# A nanobody on the Glu29 and Asp214 helices of a LysR-type substrate-binding protein

The target is a LysR family transcriptional regulator substrate-binding protein from the Vibrio harveyi group, possibly one domain of it. The binder is a nanobody.

Target sequence: MLEAATQPTQFRFFVPNPLSAILTTPLLELLDHNNNIADFSMVDWNLEGIEFPKAGSLAVGISGYPSVMNERVVERKIGELGLYLYTSASNPLSHQDQVDIQALQSEKLVRVSMGALDDAIYYERVKRQLGFALTRRLTVPSVHAALDWLTNTNYVLICFALPESVLPQGIKKVPLTQDKKQMFFDIGLQFHRGYYQHPTIVKLEKYLSDILRDL

Starting nanobody sequence: QVQLVETGGGLVQTGGSLRLSCKASGRTSSIQVSGWFRQAPGKERDFVAKIERSNGSTTYADSVKGRFTISRDNASNMVYLLMNNLKPEDTAVYYCAASSLPLKKMLSETLYLYWGQGTQVTVSS

Computed backbone of the complex, before any changes:
């Protein structure tokens, strides 16, 4: 188990869809620049894939921090992402300089599924942080599906800063606040402890941390 | 791939001026940000200036603000660093760098994947 492949031929990233919408391009640029990685995949976050890496592969998870309570997997906080409200320009909330989370108590939410991270423990953590439960009327598998729903309704989406190129016409982005402070979502990097200090992991951690700071 | 080549380094007296040039070749249309870094003897490489392709916005390290100017000529795929009022502490190897990511806030070299070979600038007393 501790014998990680010294020359992995395959990179696997376990990343929930909202984060993969942001991270895929930067990660592909890094891998293409190095020319030493012939095969990689990005799939929904999965603890099993991180806990039991295959020989010849380097497996990495990127998700909300913390997501792992496990002695076999190292989890490091690598940064945070500001949270935004996305909604139709016809929604009055879209015209504000910022929107406080309390204003969302009466709003209908579309949510992008986080896969295995959608368990009740995760929901209770969010509810505890907010002090109330958000009304979730719709859960969809991707940011694309969520944005499409927003163009036809007055629903709201809470998400990170998305590239302008993916936003439909008529969808507005507004900073989301709590007690007049921008809300943030902490991001973690996960890998099997056998990869501790692996040169590629060290490089990825720095690269990802800097990307998160630029967003 | 993108290749970067710096020219224009040399020896100059304190208070003098020098213009560095960086020619980009290859897939130059993919460049979203161009920048300059420098490395003094025995020190880490530090950010100097960057210019964004989309809007021409420029950012400078505090130590060079008001003295250095970064500019870009898209027709020739050239990026320039005009250095005025040079000081001995400006002595370093200067590197041209580029990123295909539309960087806004970050000044760190980590996000620049393309680098030139460097050109020496020496400022004498």

Every structure and every change in affinity below is calculated from how a structure prediction model rates the interface; nothing has been measured. Residues are numbered sequentially along each chain.

## The starting site

The nanobody lies across two target helices, one running through Pro26, Glu29, Leu30 and His33, the other through Lys206, Tyr207, Asp210, Ile211 and Asp214. CDR3 does the work. Near its start, Ser100 hydrogen-bonds to Glu29 and Leu101 covers Pro26. In its middle, Leu103 to Met106 gather around Asp214. Towards its end, Ser108 and Thr110 hydrogen-bond to Asp210, while Leu111, Leu113 and Tyr114 supply most of the remaining packing. The surface is rich in acid, with greasy patches between the charges.

## Asp210, Asp214 and the middle of CDR3

The first mutant carries p.Lys104Asn and p.Thr110Leu. Its predicted affinity is much lower, so the parent sequence stays as it was. In the parent, the Lys104 backbone hydrogen-bonds to Asp214, and Thr110 bonds to Asp210 while packing against Lys206 and Tyr207. The model finds no reliable pose for the mutant. A likely contributor is Leu110, whose nonpolar side chain cannot hydrogen-bond to Asp210.

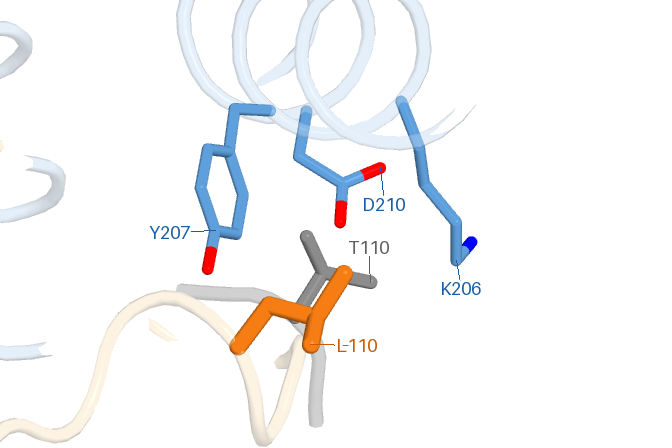
Close-up of p.Thr110Leu, with the old side chain gray, the new one orange, and target residues Lys206, Tyr207 and Asp210 blue. Here and below, any dashes link polar atoms that lie close in one sampled model; the text follows the consensus of the predictions, so the two can differ.

A second mutant combines p.Leu101Arg, p.Lys104Asn, p.Lys105Leu and p.Met106Arg. Predicted affinity is again much lower, and the parent sequence is kept. Lys105 packs on Asp214 and its side chain hydrogen-bonds to the backbone of Leu215. Leucine cannot make that bond, which may be part of the trouble, but four substitutions share the result and no dependable pose remains to compare.

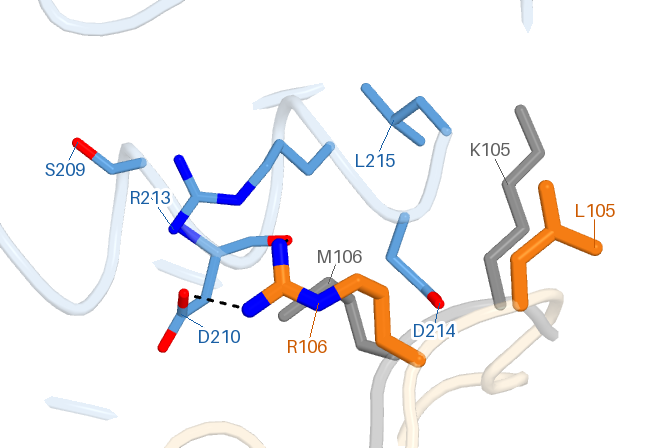
Close-up of p.Met106Arg and p.Lys105Leu beside target residues Asp210, Arg213, Asp214 and Leu215.

With p.Leu101Ala and p.Met106Arg together, predicted affinity is much lower; the parent sequence does not change. Leu101 loses most of its bulk over Pro26. Met106 packs on Asp210, Arg213 and Asp214, so an arginine here meets two acids but also a like charge in Arg213, a possible source of strain. The model does not place the new side chains with confidence.

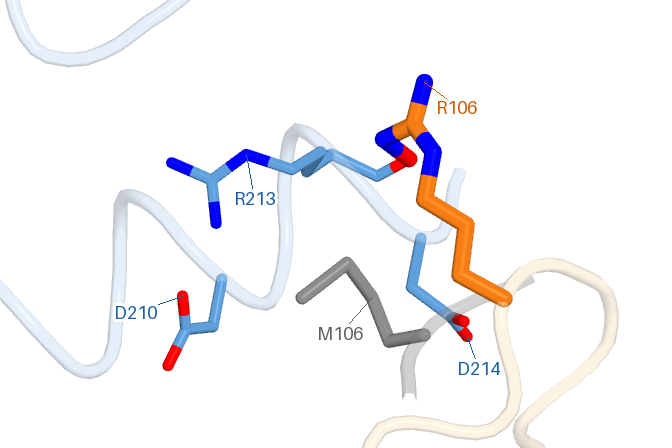
Close-up of p.Met106Arg beside target residues Asp210, Arg213 and Asp214.

The following mutant has p.Pro102Asn, p.Thr110Val, p.Leu111Ile and p.Leu113Asp. Its predicted affinity is much lower, leaving the parent sequence in place. Pro102 makes only marginal contact with Asp214, but the other three residues carry real packing. Leu113 rests on Glu29, Leu30 and His33, and an aspartate there probably repels Glu29. The pose is unreliable, so the four effects cannot be separated.

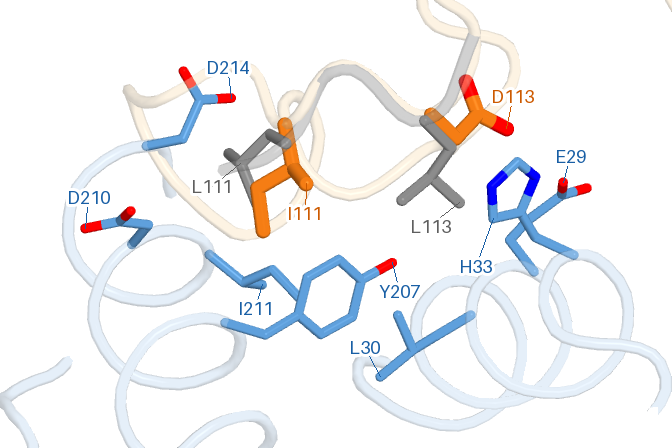
Close-up of p.Leu113Asp and p.Leu111Ile, laid onto the parent's pose, near target residues Glu29, Leu30, His33, Tyr207 and Asp210.

## Both ends of the loop, from Glu29 to Asp214

Next come p.Ser100Gly and p.Lys105Thr. Predicted affinity is higher, and both substitutions pass into the parent sequence. Gly100 keeps a hydrogen bond to Glu29, now through its backbone. Thr105 gives up the lysine's bond to Leu215 but hydrogen-bonds to Asp214 through both backbone and side chain, perhaps because its small polar side chain suits this acid. Framework residue Gln1 also gains contacts with Asp32 and His33, while Met106 loses its packing on Asp210 and Asp214. Which substitution matters more is unknown.

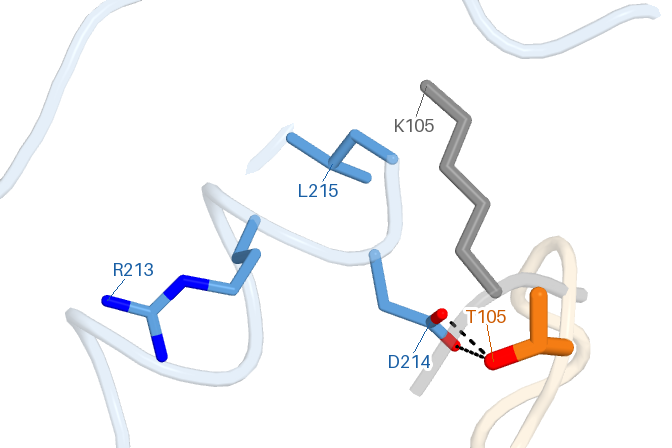
Close-up of p.Lys105Thr beside target residues Arg213, Asp214 and Leu215.

On this new parent, one mutant takes p.Gly100Leu, p.Leu101Ile, p.Leu103Glu and p.Tyr114Phe. Predicted affinity is much lower, and none of the four is retained. Leu101 now packs on Thr25, Pro26, Tyr207 and Ile211, and Leu103 on Ile211 and Asp214. Glu103 would put a negative charge next to Asp214, a plausible cause of repulsion, though the model offers no trustworthy pose to confirm it.

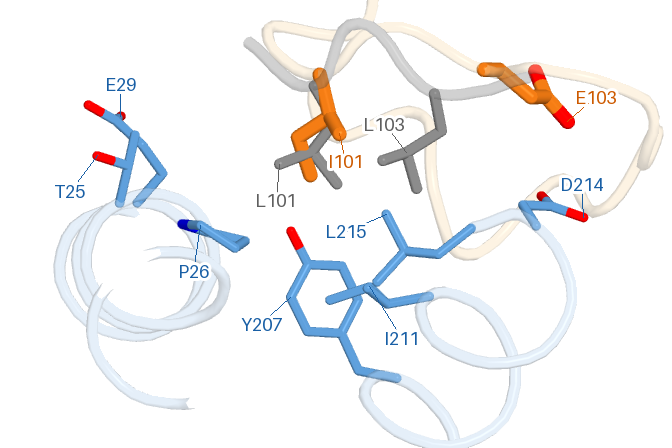
Close-up of p.Leu101Ile and p.Leu103Glu near target residues Thr25, Pro26, Tyr207, Ile211 and Asp214.

The pair p.Leu101Trp and p.Ser108Tyr follows. The model predicts much lower affinity, so the parent sequence stands. Leu101 sits between the two helices, and Ser108 hydrogen-bonds to Asp210. Both replacements are far larger, and the site may lack room for them; the pose is lost, so neither can be singled out.

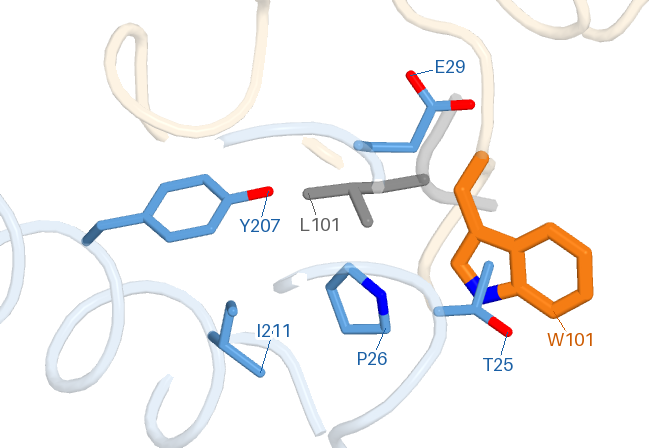
Close-up of p.Leu101Trp near target residues Thr25, Pro26, Glu29, Tyr207 and Ile211.

Another mutant joins p.Asn55Ser, p.Gly100Ser, p.Leu107Ala and p.Leu113Pro. Its predicted affinity is much lower, and the parent sequence is unchanged. Asn55, in CDR2, and Leu107 have no lasting contact with the target, and Ser100 is simply the starting residue restored. Leu113 packs on Glu29, Leu30, His33 and Tyr207; proline's smaller side chain probably covers less of that patch. No firm pose shows what replaces it.

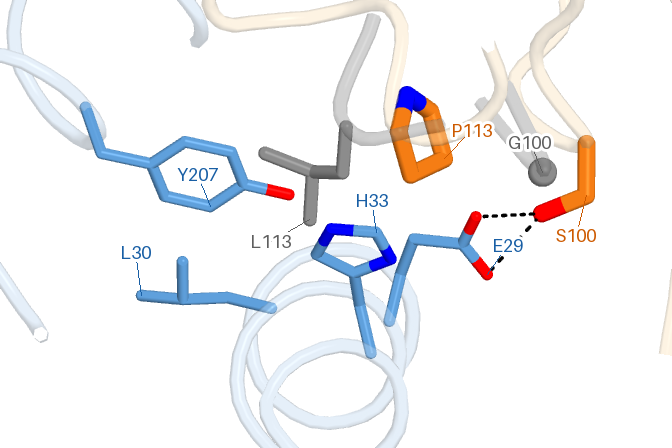
Close-up of p.Leu113Pro and p.Gly100Ser near target residues Glu29, Leu30, His33 and Tyr207.

The substitutions p.Leu103Ala, p.Thr110Asn, p.Leu111Ile and p.Tyr114Trp are tested as a set. Predicted affinity is much lower, and the parent sequence carries on. Ala103 is too small to cover Ile211 and Asp214 as leucine does, which may weaken the centre. Asn110 remains polar, yet that does not rescue the set. All four positions touch the target, and the model cannot settle where they go.

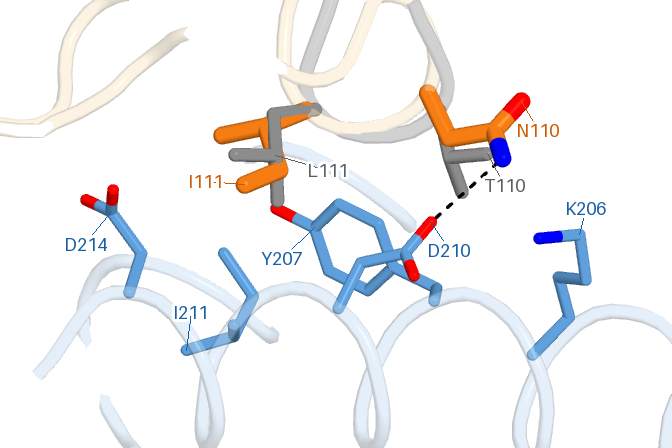
Close-up of p.Leu111Ile and p.Thr110Asn near target residues Lys206, Tyr207, Asp210, Ile211 and Asp214.

Then come p.Gln32Lys, p.Gly100Ser, p.Ser108Ala and p.Leu113Gln. Predicted affinity is much lower, so the parent sequence holds. Here the contacts can be read. Lys32, in CDR1, touches nothing lasting, Ser100 still bonds to Glu29, and Ala108 trades a hydrogen bond for packing on Asp210. Gln113 keeps His33 but loses Glu29, Leu30 and Tyr207, and Gln1 loses its hydrogen bonds to Asp32 and His33. Those losses may explain the drop, without showing which substitution causes it.

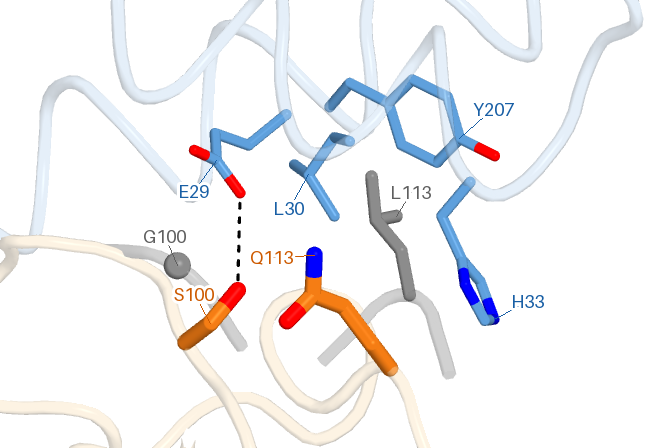
Close-up of p.Leu113Gln and p.Gly100Ser near target residues Glu29, Leu30, His33 and Tyr207.

## Arg27, Tyr114 and the Asp32 corner

A mutant with p.Arg27Pro, p.Gly100Ala, p.Ser108Ile and p.Tyr114Phe moves attention to CDR1. Predicted affinity is much lower, and the parent sequence remains. Arg27 forms a salt bridge with Asp32, while the Tyr114 side chain hydrogen-bonds to Asp32 and to the backbone of His33. Proline has no charge to pair with Asp32, a likely loss, but the pose is too uncertain to apportion blame.

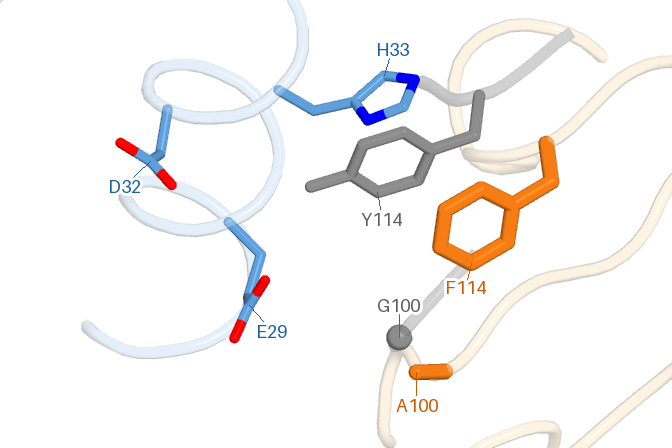
Close-up of p.Tyr114Phe and p.Gly100Ala near target residues Glu29, Asp32 and His33.

Now p.Leu101Lys, p.Met106Asp, p.Ser108Asp and p.Leu113Phe are combined. Predicted affinity is much lower; the parent sequence is carried on intact. Met106 bonds to Asp214 through its backbone, and Ser108 bonds to Asp210. Two new aspartates beside two target aspartates probably repel, although the other substitutions also alter packing residues and no clear pose emerges.

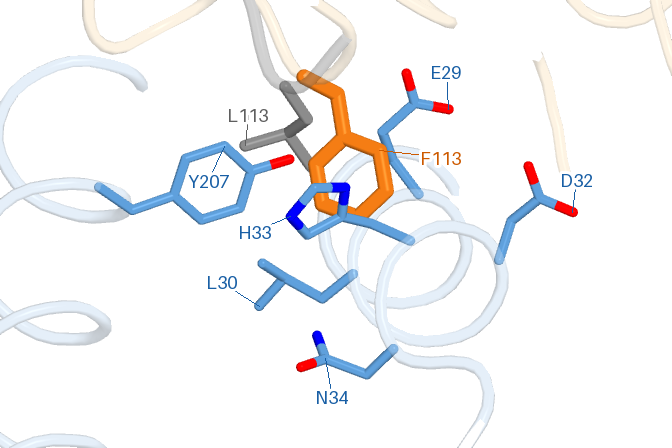
Close-up of p.Leu113Phe, laid onto the parent's pose, near target residues Glu29, Leu30, Asp32, His33 and Tyr207.

The next set is p.Ser29Asp, p.Ser57Ala, p.Thr110Ser and p.Leu113Phe. Again predicted affinity is much lower, and the parent sequence is kept. Ser29 and Ser57 have no stable contact in the parent. Ser110 could still hydrogen-bond, whereas Phe113 is bulkier than leucine and may crowd its patch. Without a confident pose, that remains a guess.

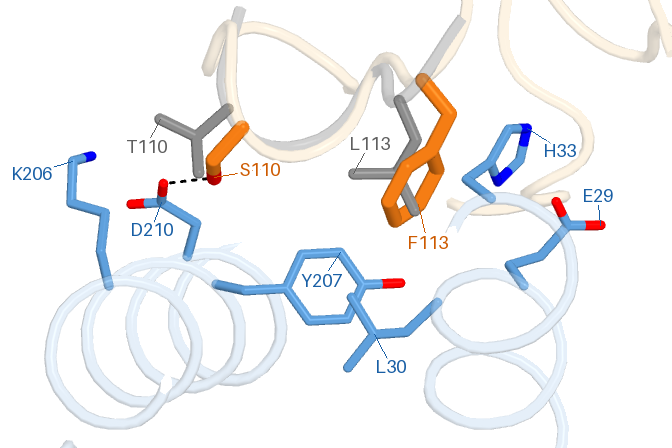
Close-up of p.Leu113Phe and p.Thr110Ser near target residues Glu29, Leu30, His33, Lys206, Tyr207 and Asp210.

With p.Arg27Lys, p.Leu101Ser, p.Leu111Ile and p.Leu113Ala, predicted affinity is much lower, and the parent sequence does not move. Lys27 preserves the positive charge facing Asp32. Ser101 and Ala113, however, are much smaller than the leucines they replace, so lost packing is the likelier problem. The pose gives no reliable detail.

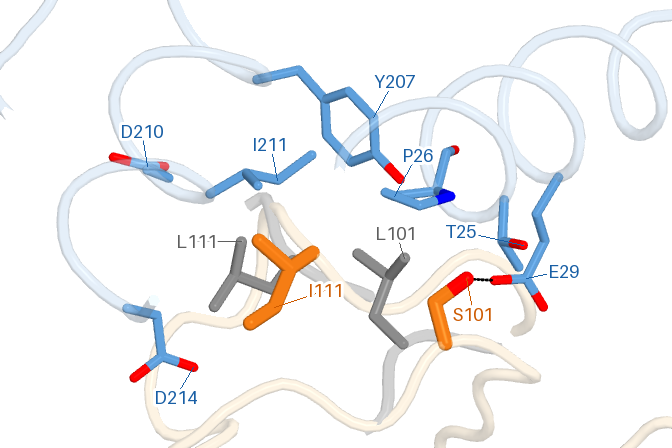
Close-up of p.Leu101Ser and p.Leu111Ile near target residues Thr25, Pro26, Tyr207, Asp210 and Ile211.

The mutant with p.Arg27Ser and p.Leu103Ile also has much lower predicted affinity; neither substitution is adopted. Its contacts are legible. Ser27 no longer reaches the target, as expected once the charge that pairs with Asp32 is gone. Ile103 loses Ile211 and only grazes Asp214, and Gln1 drops its contacts with Asp32 and His33. New packing by Leu101, Met106 and Leu111 does not compensate.

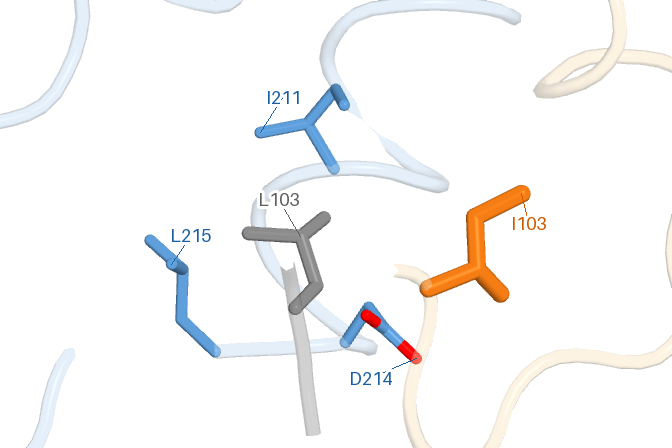
Close-up of p.Leu103Ile beside target residues Ile211, Asp214 and Leu215.

## Between the helices, around Tyr207 and Ile211

A further mutant has p.Gly100Ala, p.Leu103Arg, p.Lys104Arg and p.Ser108Arg. Predicted affinity is much lower, and the parent sequence persists. Lys104 packs on Asp214 and bonds to it backbone to backbone. Extra positive charge might be expected to suit Asp210 and Asp214, so the contacts do not explain this result, and the pose is unresolved.

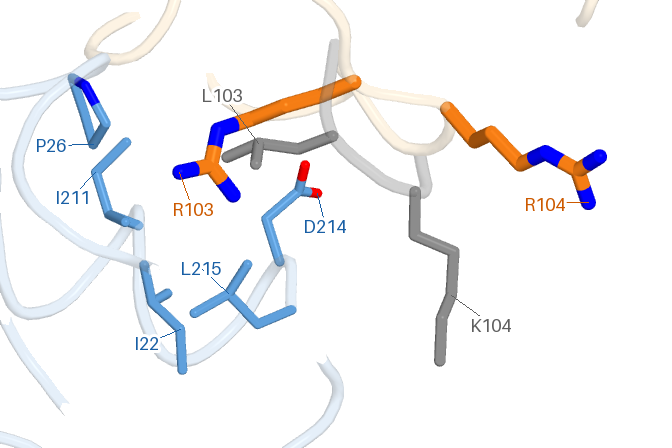
Close-up of p.Leu103Arg and p.Lys104Arg near target residues Ile22, Pro26, Ile211, Asp214 and Leu215.

Finally for this region, p.Leu101Ile, p.Pro102Leu, p.Ser108Ala and p.Leu113His are made together. Predicted affinity is higher, and all four join the parent sequence. His113 gives up Leu30 and His33 but packs on Glu29 and Tyr207 and hydrogen-bonds to Tyr207, a bond leucine's nonpolar side chain cannot make. Ile101 keeps Thr25 and Pro26 and adds Glu29, while losing Tyr207 and Ile211. Ala108 packs on Asp210 instead of bonding to it, and Leu102 has no lasting contact. Some contacts made by Gln1, Gly100 and Thr110 disappear, so the gain is a net effect of the set.

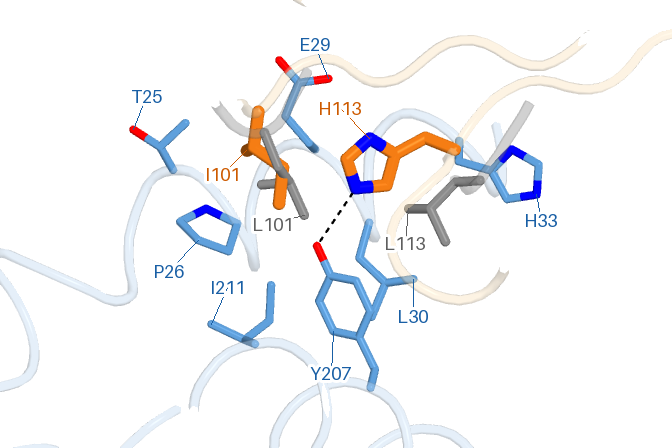
Close-up of p.Leu113His and p.Leu101Ile near target residues Thr25, Pro26, Glu29, Tyr207 and Ile211.

This last parent is the best design overall, with six substitutions and much higher predicted affinity than the starting nanobody. The model is moderately confident in its interface.

Best nanobody sequence: QVQLVETGGGLVQTGGSLRLSCKASGRTSSIQVSGWFRQAPGKERDFVAKIERSNGSTTYADSVKGRFTISRDNASNMVYLLMNNLKPEDTAVYYCAASGILLKTMLAETLYHYWGQGTQVTVSS

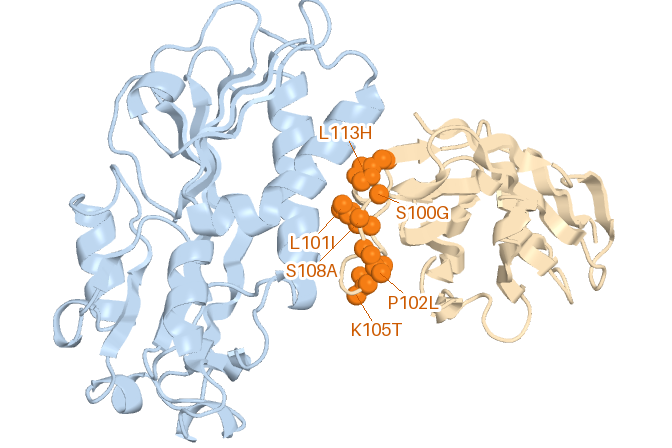
The whole complex, with the target pale blue, the nanobody pale orange, and side chains that differ from the start shown as orange spheres.

## What this target wants from a binder

Every mutant changes at least two residues, so these lessons are what the predictions favor, not isolated effects. At Asp214, they favor a small polar residue such as Thr105, supported by backbone hydrogen bonds from its neighbours. Leu103 is best left alone: alanine, isoleucine, glutamate and arginine all appear only in weaker predictions. The same holds for Thr110, which bonds to Asp210, and for Tyr114 near Asp32 and His33.

Arg27 suits the acidic pair Glu29 and Asp32, both of which it engages in the best design. Position 113 favors histidine, which can both pack and hydrogen-bond at Tyr207. Position 101 wants a mid-sized greasy side chain; isoleucine appears in one weaker and one stronger set, so its value depends on company. Alanine at 108 has the same mixed record.

Above all, avoid new acids facing Glu29, Asp210 or Asp214. Adding positive charge is no sure remedy either, since arginine at 103 or 106 appears only in sets with much lower predicted affinity.